The target was the IIA subunit of a PTS lactose/cellobiose transporter, part of a bacterial sugar uptake system. Its site was a mostly helical surface, formed largely by the N-terminal stretch and a histidine-bearing helix later in the chain.

Target sequence: MELETIIFELISQAGNAKSMMFEALDEIKSGHIEKSRQIMKEASTELNKAHNAQTKLIQSEINGDKVDVSLLLIHAQDHLMSAVQTEDMIQILIEQQSQINELKKGRE

Starting nanobody (VHH), numbered sequentially rather than by an antibody scheme: QLQLVESGGGLVQAGGSMRLSCAASGSISNDWTGWHRQAPGKQRELVAAIDGDRIVYDDSVKGRFTISRDNTKNTVYLQMNSLKVEDTAVYYCARFVEEGDGFLYWGQGTQVTVSS

This is the structural model for those sequences.
């Protein structure tokens, strides 16, 4: 797999995962907790694909094959790390929204 | 907000050709734009992408598919030649807006069916 293909895959996987995480948050705000959790699982799968690609690059460099570092590759890594942090934060927000939804049921 | 509209899908015989278009509703910077596809029972996968002068293809379509961009029309094209039954999928246009929210934006998809 060529380096540029890996870069585009990282950007795509990170961006898609982030979009899915916000979609999952919207779903639980609408009361669709099972849909929300399914979307988060799919987002985590997308991030795992990006981590596997990143691991291949790191392993290649450890084995003595130089990897050309570019501003585009650095940019792709920044998007991946942003998506990873977003996953952690959205998971917390989903758990808090679940508690809010339960409190609302008690008041109906 | 950015809208992406795919067109050009349909039914085609194996060995045939088809051209997909992805039109964006707004002014688009030099961000990457890509085509993905999702076959029945499979995950959505990258087919081709273009960012400025950089073009990448999935190995399964190299030599058969060509991605191009017309910046004056804010439109990205996917020319698909020598189509195989395995190319049957819903094809999605996706765009990553550089210096934005970090989201990947998707079109609604267009069905491509390749019959034997």
């Amino acid at each position: 797999m060529e380096l540029e293909t890996i870069i585009f895959e990282l950007i795509s996987q990170a961006g898609n995962a982030k979009s899915m995480m916000f979609e999952a948050l919207d779903e639980i705000k609408s009361g669709h907790i099972e849909k929300s959790r399914q979307i988060m699982k799919e987002a985590s799968t997308e991030l795992n694909k990006a981590h596997n690609a990143q691991t291949k690059l790191i392993q290649s460099e450890i084995n003595g094959d130089k990897v050309d570092v570019s501003l585009l590759l650095i940019h792709a890594q920044d998007h991946l790390m942003s998506a990873v942090q977003t996953e952690d934060m959205i998971q917390i927000l989903i758990e808090q929204q679940s508690q809010i939804n339960e409190l609302k049921k008690g008041r109906e | 907000q950015l809208q992406l509209v795919e067109s050009g899908g349909g039914l085609v015989q194996a060995g045939g050709s088809m051209r997909l278009s992805c039109a964006a509703s707004g002014s688009i910077s030099n961000d990457w734009t890509g085509w993905h596809r999702q076959a029945p029972g499979k995950q959505r996968e990258l087919v081709a992408a273009i960012d400025g002068d950089r073009i990448v293809y999935d190995d399964s379509v190299k030599g058969r598919f060509t991605i191009s961009r017309d910046n004056t029309k804010n439109t990205v094209y996917l020319q698909m030649n020598s189509l195989k039954v395995e190319d049957t999928a819903v094809y999605y246009c996706a765009r990553f807006v550089e210096e934005g929210d970090g989201f990947l934006y998707w079109g609604q998809g267009t069905q491509v069916t390749v019959s034997s």

Every structure and binding effect described here was computed, not measured.

At the start, the binder's CDR1 and CDR2 gathered around target Phe8, while CDR3 covered the helix from Ile11 to Phe22 and reached target His75 and His79.

Round 1 changed two CDR3 residues, phenylalanine 103 to valine and leucine 104 to phenylalanine. Phe103 had rested against target Lys18, Ser19 and Phe22, and Leu104 against Ser12, Gly15 and Asn16, with backbone hydrogen bonds to Gly15 and Ser19. The pair came out behind in the prediction. No reliable pose emerged, so contacts could not explain the loss.

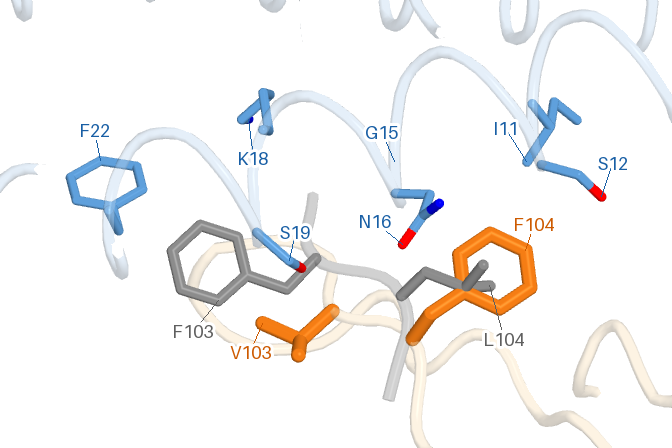
Leucine 104 to phenylalanine and phenylalanine 103 to valine, with old side chains gray, new ones orange, and target residues, including Gly15 and Phe22, blue. Dashes in these pictures mark polar contacts in a single prediction; the description keeps to bonds found in a majority of the models.

Round 2 changed arginine 54 to isoleucine in CDR2, where the arginine touched target Glu4 and Leu72. The score hardly moved. Isoleucine traded Leu72 for Phe8, apparently an even exchange, and was not kept.

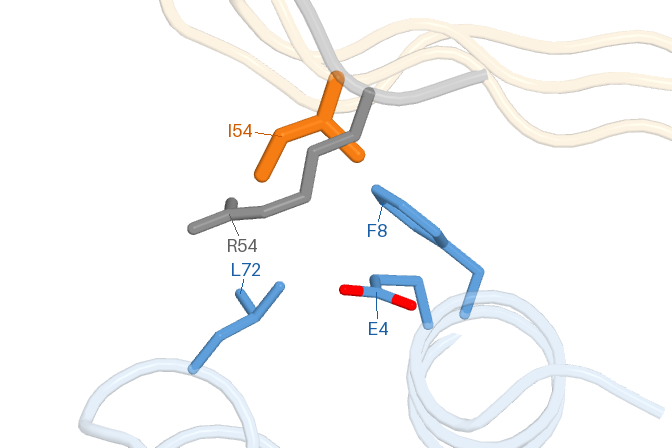
Arginine 54 to isoleucine, with target Glu4, Phe8 and Leu72.

Round 3 combined tryptophan 32 to methionine in CDR1 with valine 56 to glycine in CDR2. Trp32 had covered target Phe8, Ile11 and Ser12, and Val56 had met Glu4 and Phe8. This variant was superior by the score and became the best design so far. Met32 held Phe8 and Ile11, while Gly56 only grazed the target. Elsewhere, binder Leu46 reached target Glu9, the Tyr57 backbone hydrogen-bonded to target Thr5, and Glu98 bonded to target His79. Less bulk may have let the helix settle closer, though neither substitution was tested alone.

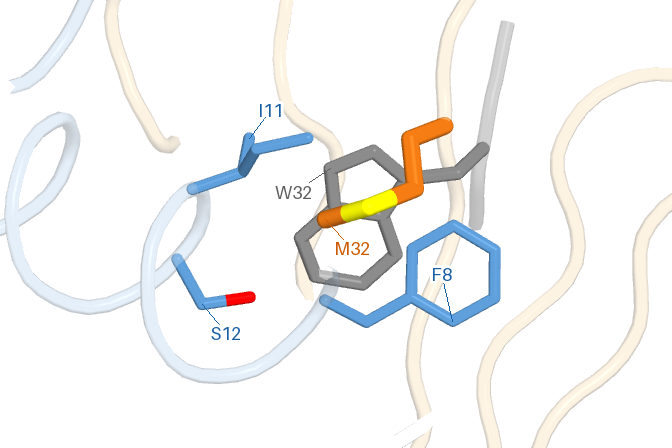
Tryptophan 32 to methionine, with target Phe8, Ile11 and Ser12.

Round 4 took aspartate 101 to phenylalanine in CDR3. The aspartate's contact had been a backbone hydrogen bond to target Lys18. By the model, the result was far more likely to bind, and it was carried forward. Phe101 preserved that bond and lay against target Phe22. The gain could have come from aromatic packing, from removing a carboxylate that was costly to shield from water, or from both.

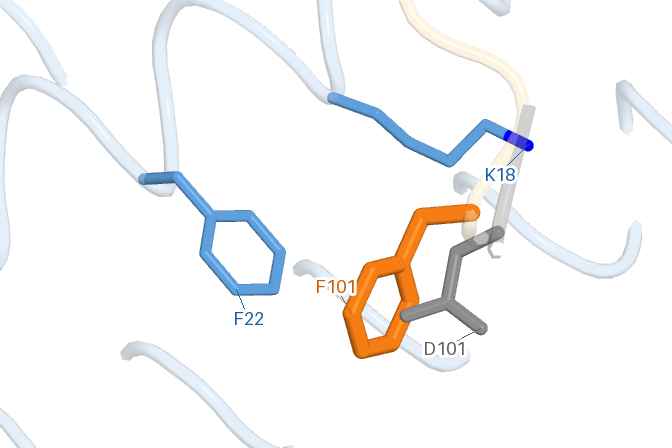
Aspartate 101 to phenylalanine, with target Lys18 and Phe22.

Round 5 changed aspartate 51 to leucine, at a CDR2 position touching target Phe8. It came out ahead in the prediction and joined the best design so far. Leucine touched the same ring, and binder Asp59 gained a hydrogen bond to the backbone of target Met1. A hydrocarbon side chain was probably a better neighbor for a phenyl ring than a charged one.

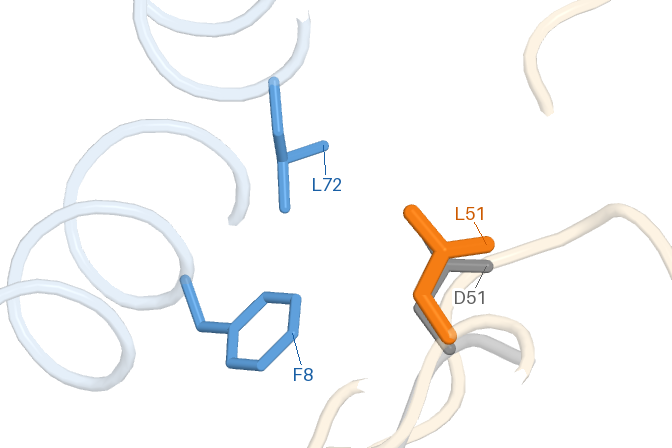
Aspartate 51 to leucine, with target Phe8 and Leu72.

Round 6 returned phenylalanine 101 to aspartate, where the ring met target Phe22 and the backbone bonded to Lys18. The reversal was far inferior by the score, so Phe101 stayed. The binder shifted: the Asp101 backbone now bonded to target His79, and Tyr57 lost its bond to target Thr5. As in round 4, aspartate seemed poorly suited to this spot.

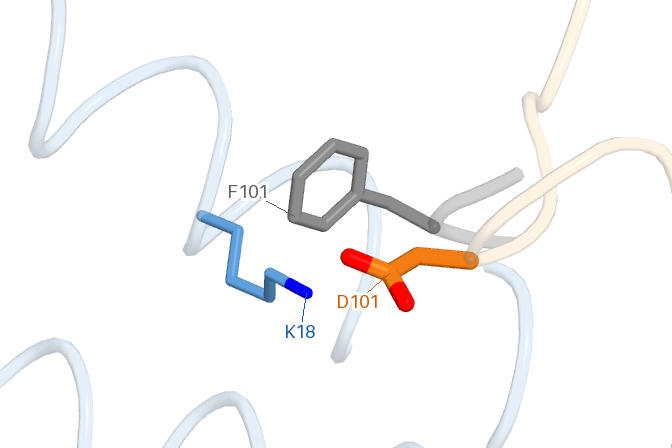
Phenylalanine 101 to aspartate near target Lys18, with the old binder laid onto the new pose.

In round 7 the substitution was glutamate 98 to glutamine. This CDR3 glutamate had hydrogen-bonded to target His75 and His79. The model rated the variant less likely to bind. Glutamine lost both bonds and merely brushed His75. Since the two side chains are nearly the same size, the histidines probably favored the carboxylate itself.

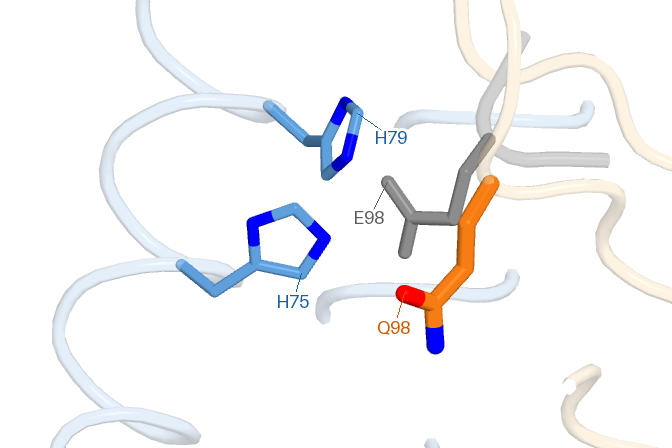
Glutamate 98 to glutamine, with target His75 and His79.

Round 8 paired glycine 56 to alanine with phenylalanine 96 to serine. Gly56 had skimmed target Glu4, Thr5 and Phe8, while Phe96 in CDR3 sat against Ile11, Gly15 and His79. The pair fell far behind in the prediction. Ala56 pressed on the residues glycine had skimmed, Ser96 scarcely reached the target, and Phe101 left target Phe22. A cavity at 96, crowding at 56, or both could have been responsible.

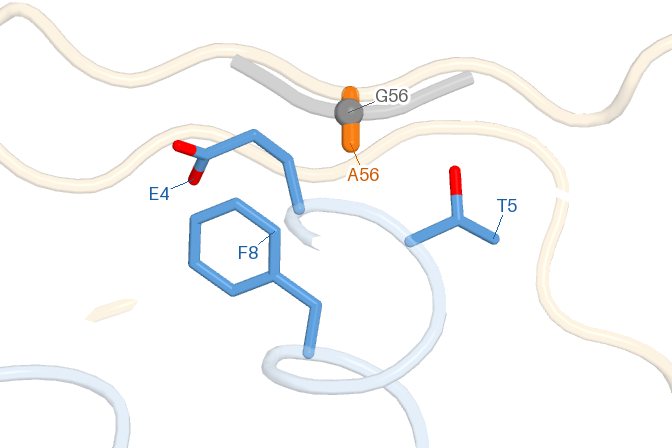
Glycine 56 to alanine, with target Glu4, Thr5 and Phe8.

Round 9 tried arginine 54 to serine. By then the arginine formed a salt bridge with target Glu4 and touched Leu72. The two designs were about level by the score, and arginine remained. Serine contacted Phe8 instead, suggesting that the salt bridge was worth little, as is common for surface ion pairs.

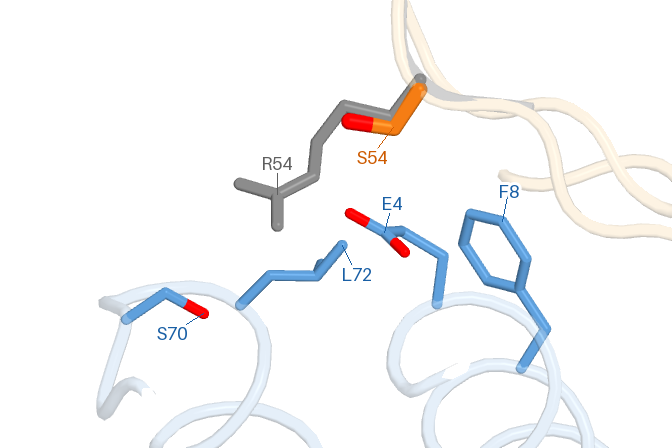
Arginine 54 to serine, with target Glu4, Phe8, Ser70 and Leu72.

Round 10 changed glycine 102 to alanine in CDR3, in faint contact with target Gly15, Lys18 and His79. The prediction was essentially unchanged, so glycine stayed. Alanine's contacts were equally faint, as though its methyl group fitted but found nothing useful to do.

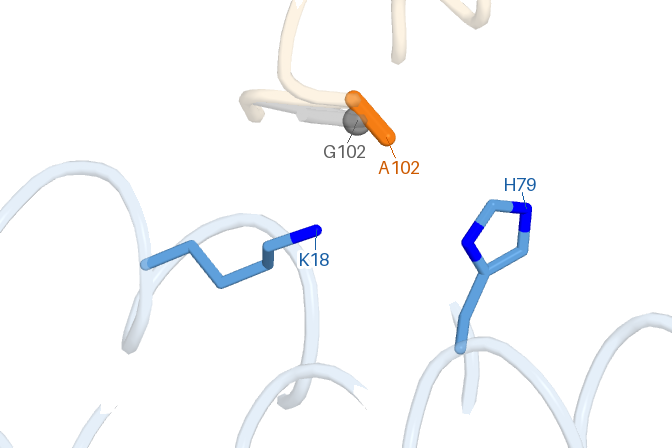
Glycine 102 to alanine, with target Lys18 and His79.

Round 11 took isoleucine 55 to arginine in CDR2, where isoleucine only grazed target Glu4 and Phe8. The variant was inferior by the score. Arginine came near Glu2 and Glu4 without forming a salt bridge, and such marginal contacts did not explain the loss.

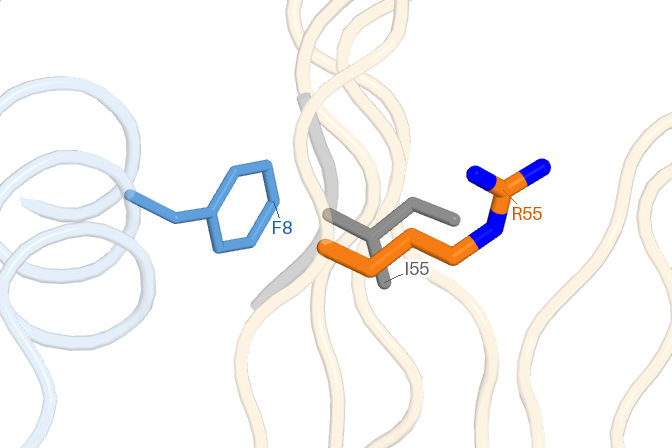
Isoleucine 55 to arginine, with target Phe8.

Round 12 combined aspartate 58 to tryptophan in CDR2 with glutamate 98 to asparagine. Asp58 had sat near the like charge of target Glu9, and Glu98 had bonded to both target histidines. Binding became less likely, by the model. Yet Trp58 lay against Thr5, Phe8 and Glu9 and hydrogen-bonded to Glu9, and Asn98 kept both histidine bonds. The cost may have been the lost charge and packing at 98, or the lost bonds from binder Tyr57 and Asp59 to target Thr5 and Met1.

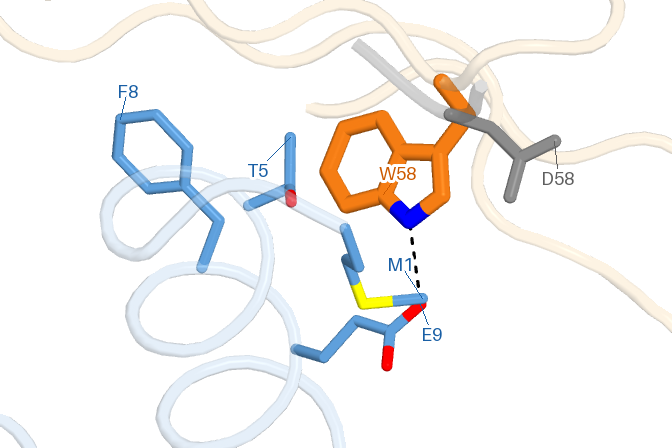
Aspartate 58 to tryptophan, with target Met1, Thr5, Phe8 and Glu9.

Round 13 changed isoleucine 55 to threonine, again at the fringe of target Glu4 and Phe8. It came out behind in the prediction. Threonine hardly touched Glu2 and Glu4, and binder Asp59 lost its bond to Met1. With two polar replacements trailing, isoleucine may have been supporting the binder's own loop.

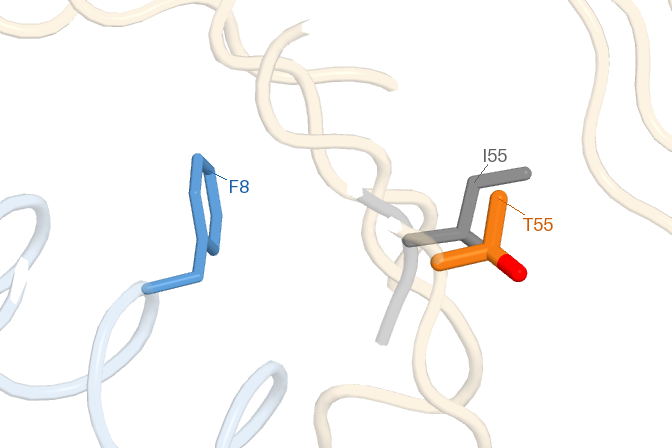
Isoleucine 55 to threonine, with target Phe8.

Round 14 tried tyrosine 57 to leucine, at the CDR2 residue whose backbone bonded to target Thr5. Neither version was clearly superior by the score, and tyrosine was retained. Leucine made the same bond, which presumably needed no particular side chain.

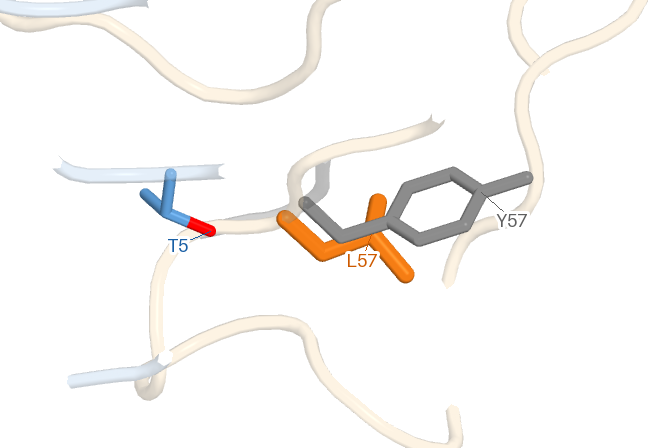
Tyrosine 57 to leucine, with target Thr5.

Round 15 made two substitutions, phenylalanine 101 to glycine and phenylalanine 103 to leucine. Both rings had touched target Phe22, and Phe103 also met Lys18 and Ser19. By the model, the variant was about as likely to bind, and it was not adopted. Gly101 kept the backbone bond to Lys18, and Leu103 still covered Lys18 and Phe22. Unless the leucine compensated for the missing ring at 101, this suggested that round 4 owed more to removing aspartate than to adding phenylalanine.

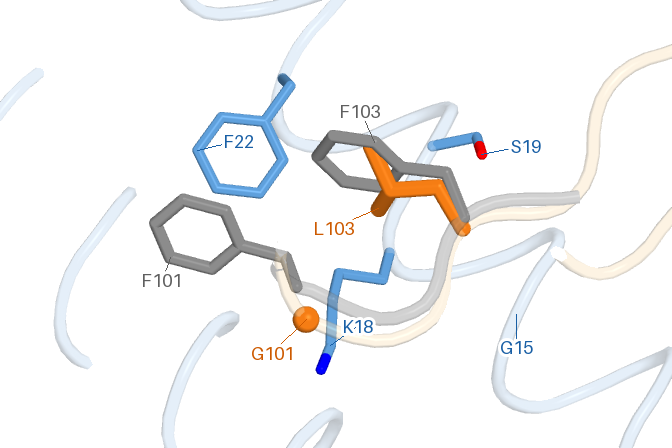
Phenylalanine 103 to leucine and phenylalanine 101 to glycine, with target Lys18, Ser19 and Phe22.

Round 16 changed tyrosine 57 to aspartate, at the backbone contact with target Thr5. The prediction was roughly a tie, leaving tyrosine in place. The Thr5 bond survived again. Binder Asp59 and Glu98 lost their bonds to target Met1 and His79, so neither of those bonds appeared essential.

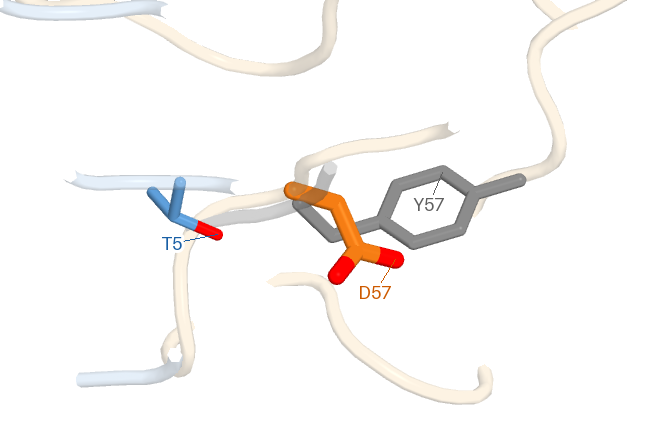
Tyrosine 57 to aspartate, with target Thr5.

Round 17 took arginine 54 to asparagine, replacing the partner of target Glu4 and Leu72. The score stayed about the same, and arginine was kept. Asparagine touched Phe8 and Leu72 without the salt bridge, further evidence of a tolerant position.

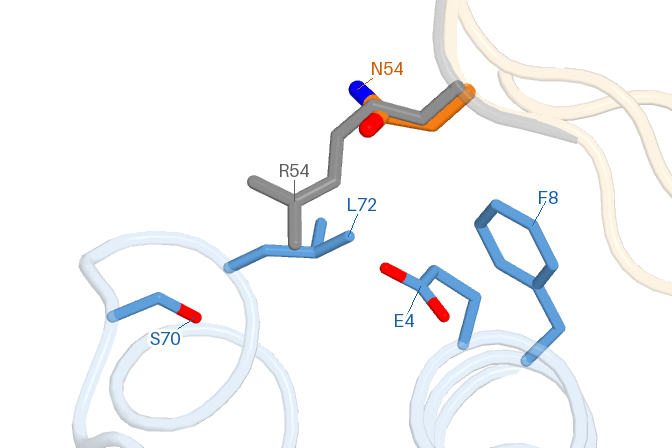
Arginine 54 to asparagine, with target Glu4, Phe8, Ser70 and Leu72.

Round 18 paired glycine 56 to phenylalanine with glutamate 98 to aspartate. Glycine had lain lightly beside target Glu4, Thr5 and Phe8, and glutamate had held His75 and His79. The variant was far inferior by the score. Asp98 preserved the histidine contacts, whereas Phe56 pressed against the helix, and binder Leu46 and Tyr57 lost hold of target Glu9 and Thr5. Crowding at 56 seemed the likelier cause, though the shorter acid could not be cleared.

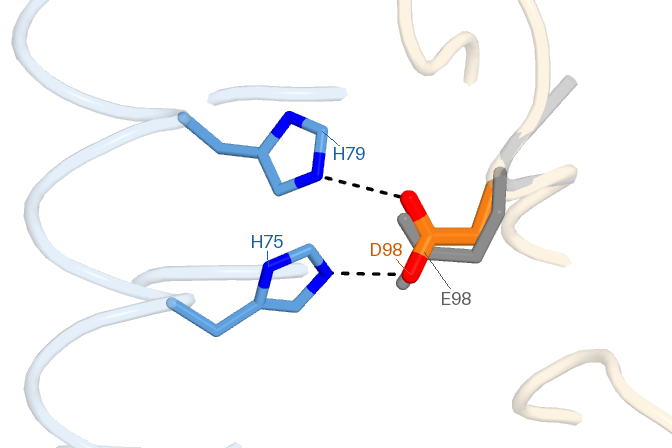
Glutamate 98 to aspartate, with target His75 and His79.

Round 19 changed glycine 102 to tyrosine and leucine 104 to tyrosine. Gly102 had made only glancing contacts, while Leu104 lay over target Ser12, Gly15 and Asn16. The pair came out far behind in the prediction. Tyr102 leaned on target His79, which lost its bond to binder Glu98, and Tyr104 kept its packing but lost the backbone bond to Gly15. One or both rings were probably too large for this close-fitting loop.

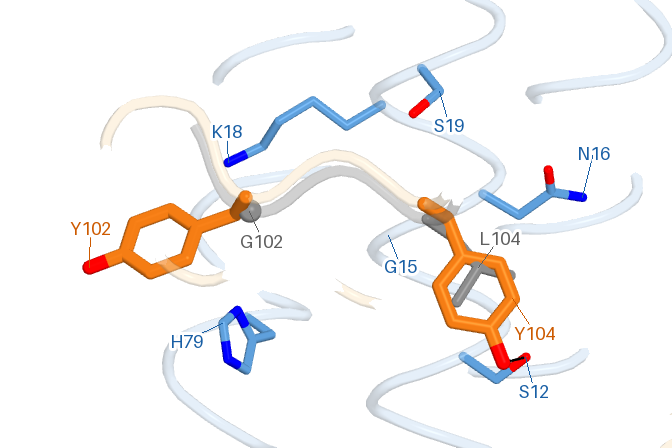
Leucine 104 to tyrosine and glycine 102 to tyrosine, with target Ser12, Gly15, Asn16 and His79.

The best design overall was the one from round 5, carrying Met32, Leu51, Gly56 and Phe101. By the model it was far more likely to bind than the start, and its interface was predicted with confidence.

Final sequence: QLQLVESGGGLVQAGGSMRLSCAASGSISNDMTGWHRQAPGKQRELVAAILGDRIGYDDSVKGRFTISRDNTKNTVYLQMNSLKVEDTAVYYCARFVEEGFGFLYWGQGTQVTVSS

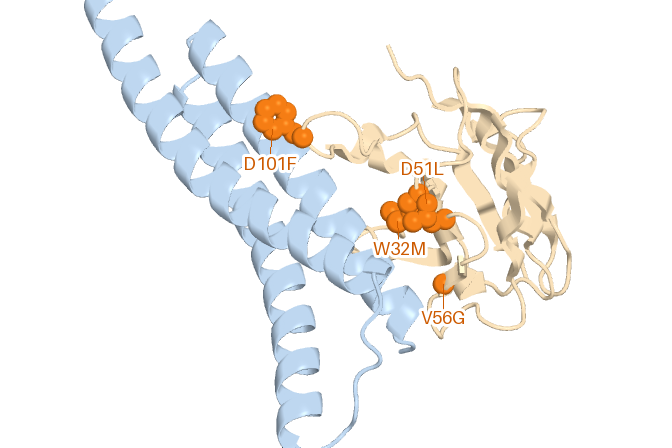
The whole final complex, with the target pale blue, the binder pale orange, and side chains that differ from the start as orange spheres.

Against this target, the predictions favored a nonpolar surround for Phe8, supplied by binder Met32, Leu46, Ala49 and Leu51, with glycine at 56 leaving room for the helix and isoleucine retained at 55. In CDR3 they favored glutamate at 98 facing target His75 and His79, and hydrophobic side chains at 96, 103 and 104 along the helix from target Ile11 to Phe22. The evidence for binder positions 32, 56, 96, 103 and 104 came only from paired substitutions, and 46 and 49 were never varied. Positions 54 and 57 accepted quite different side chains.

The predictions disfavored aspartate at 51 and especially at 101, polar residues at 55, and a neutral amide at 98. They also went strongly against variants that included added bulk at 56, a small polar residue at 96, or tyrosines at both 102 and 104. Extra contacts from a larger side chain did not pay off in the variants that lost backbone hydrogen bonds to the target helix.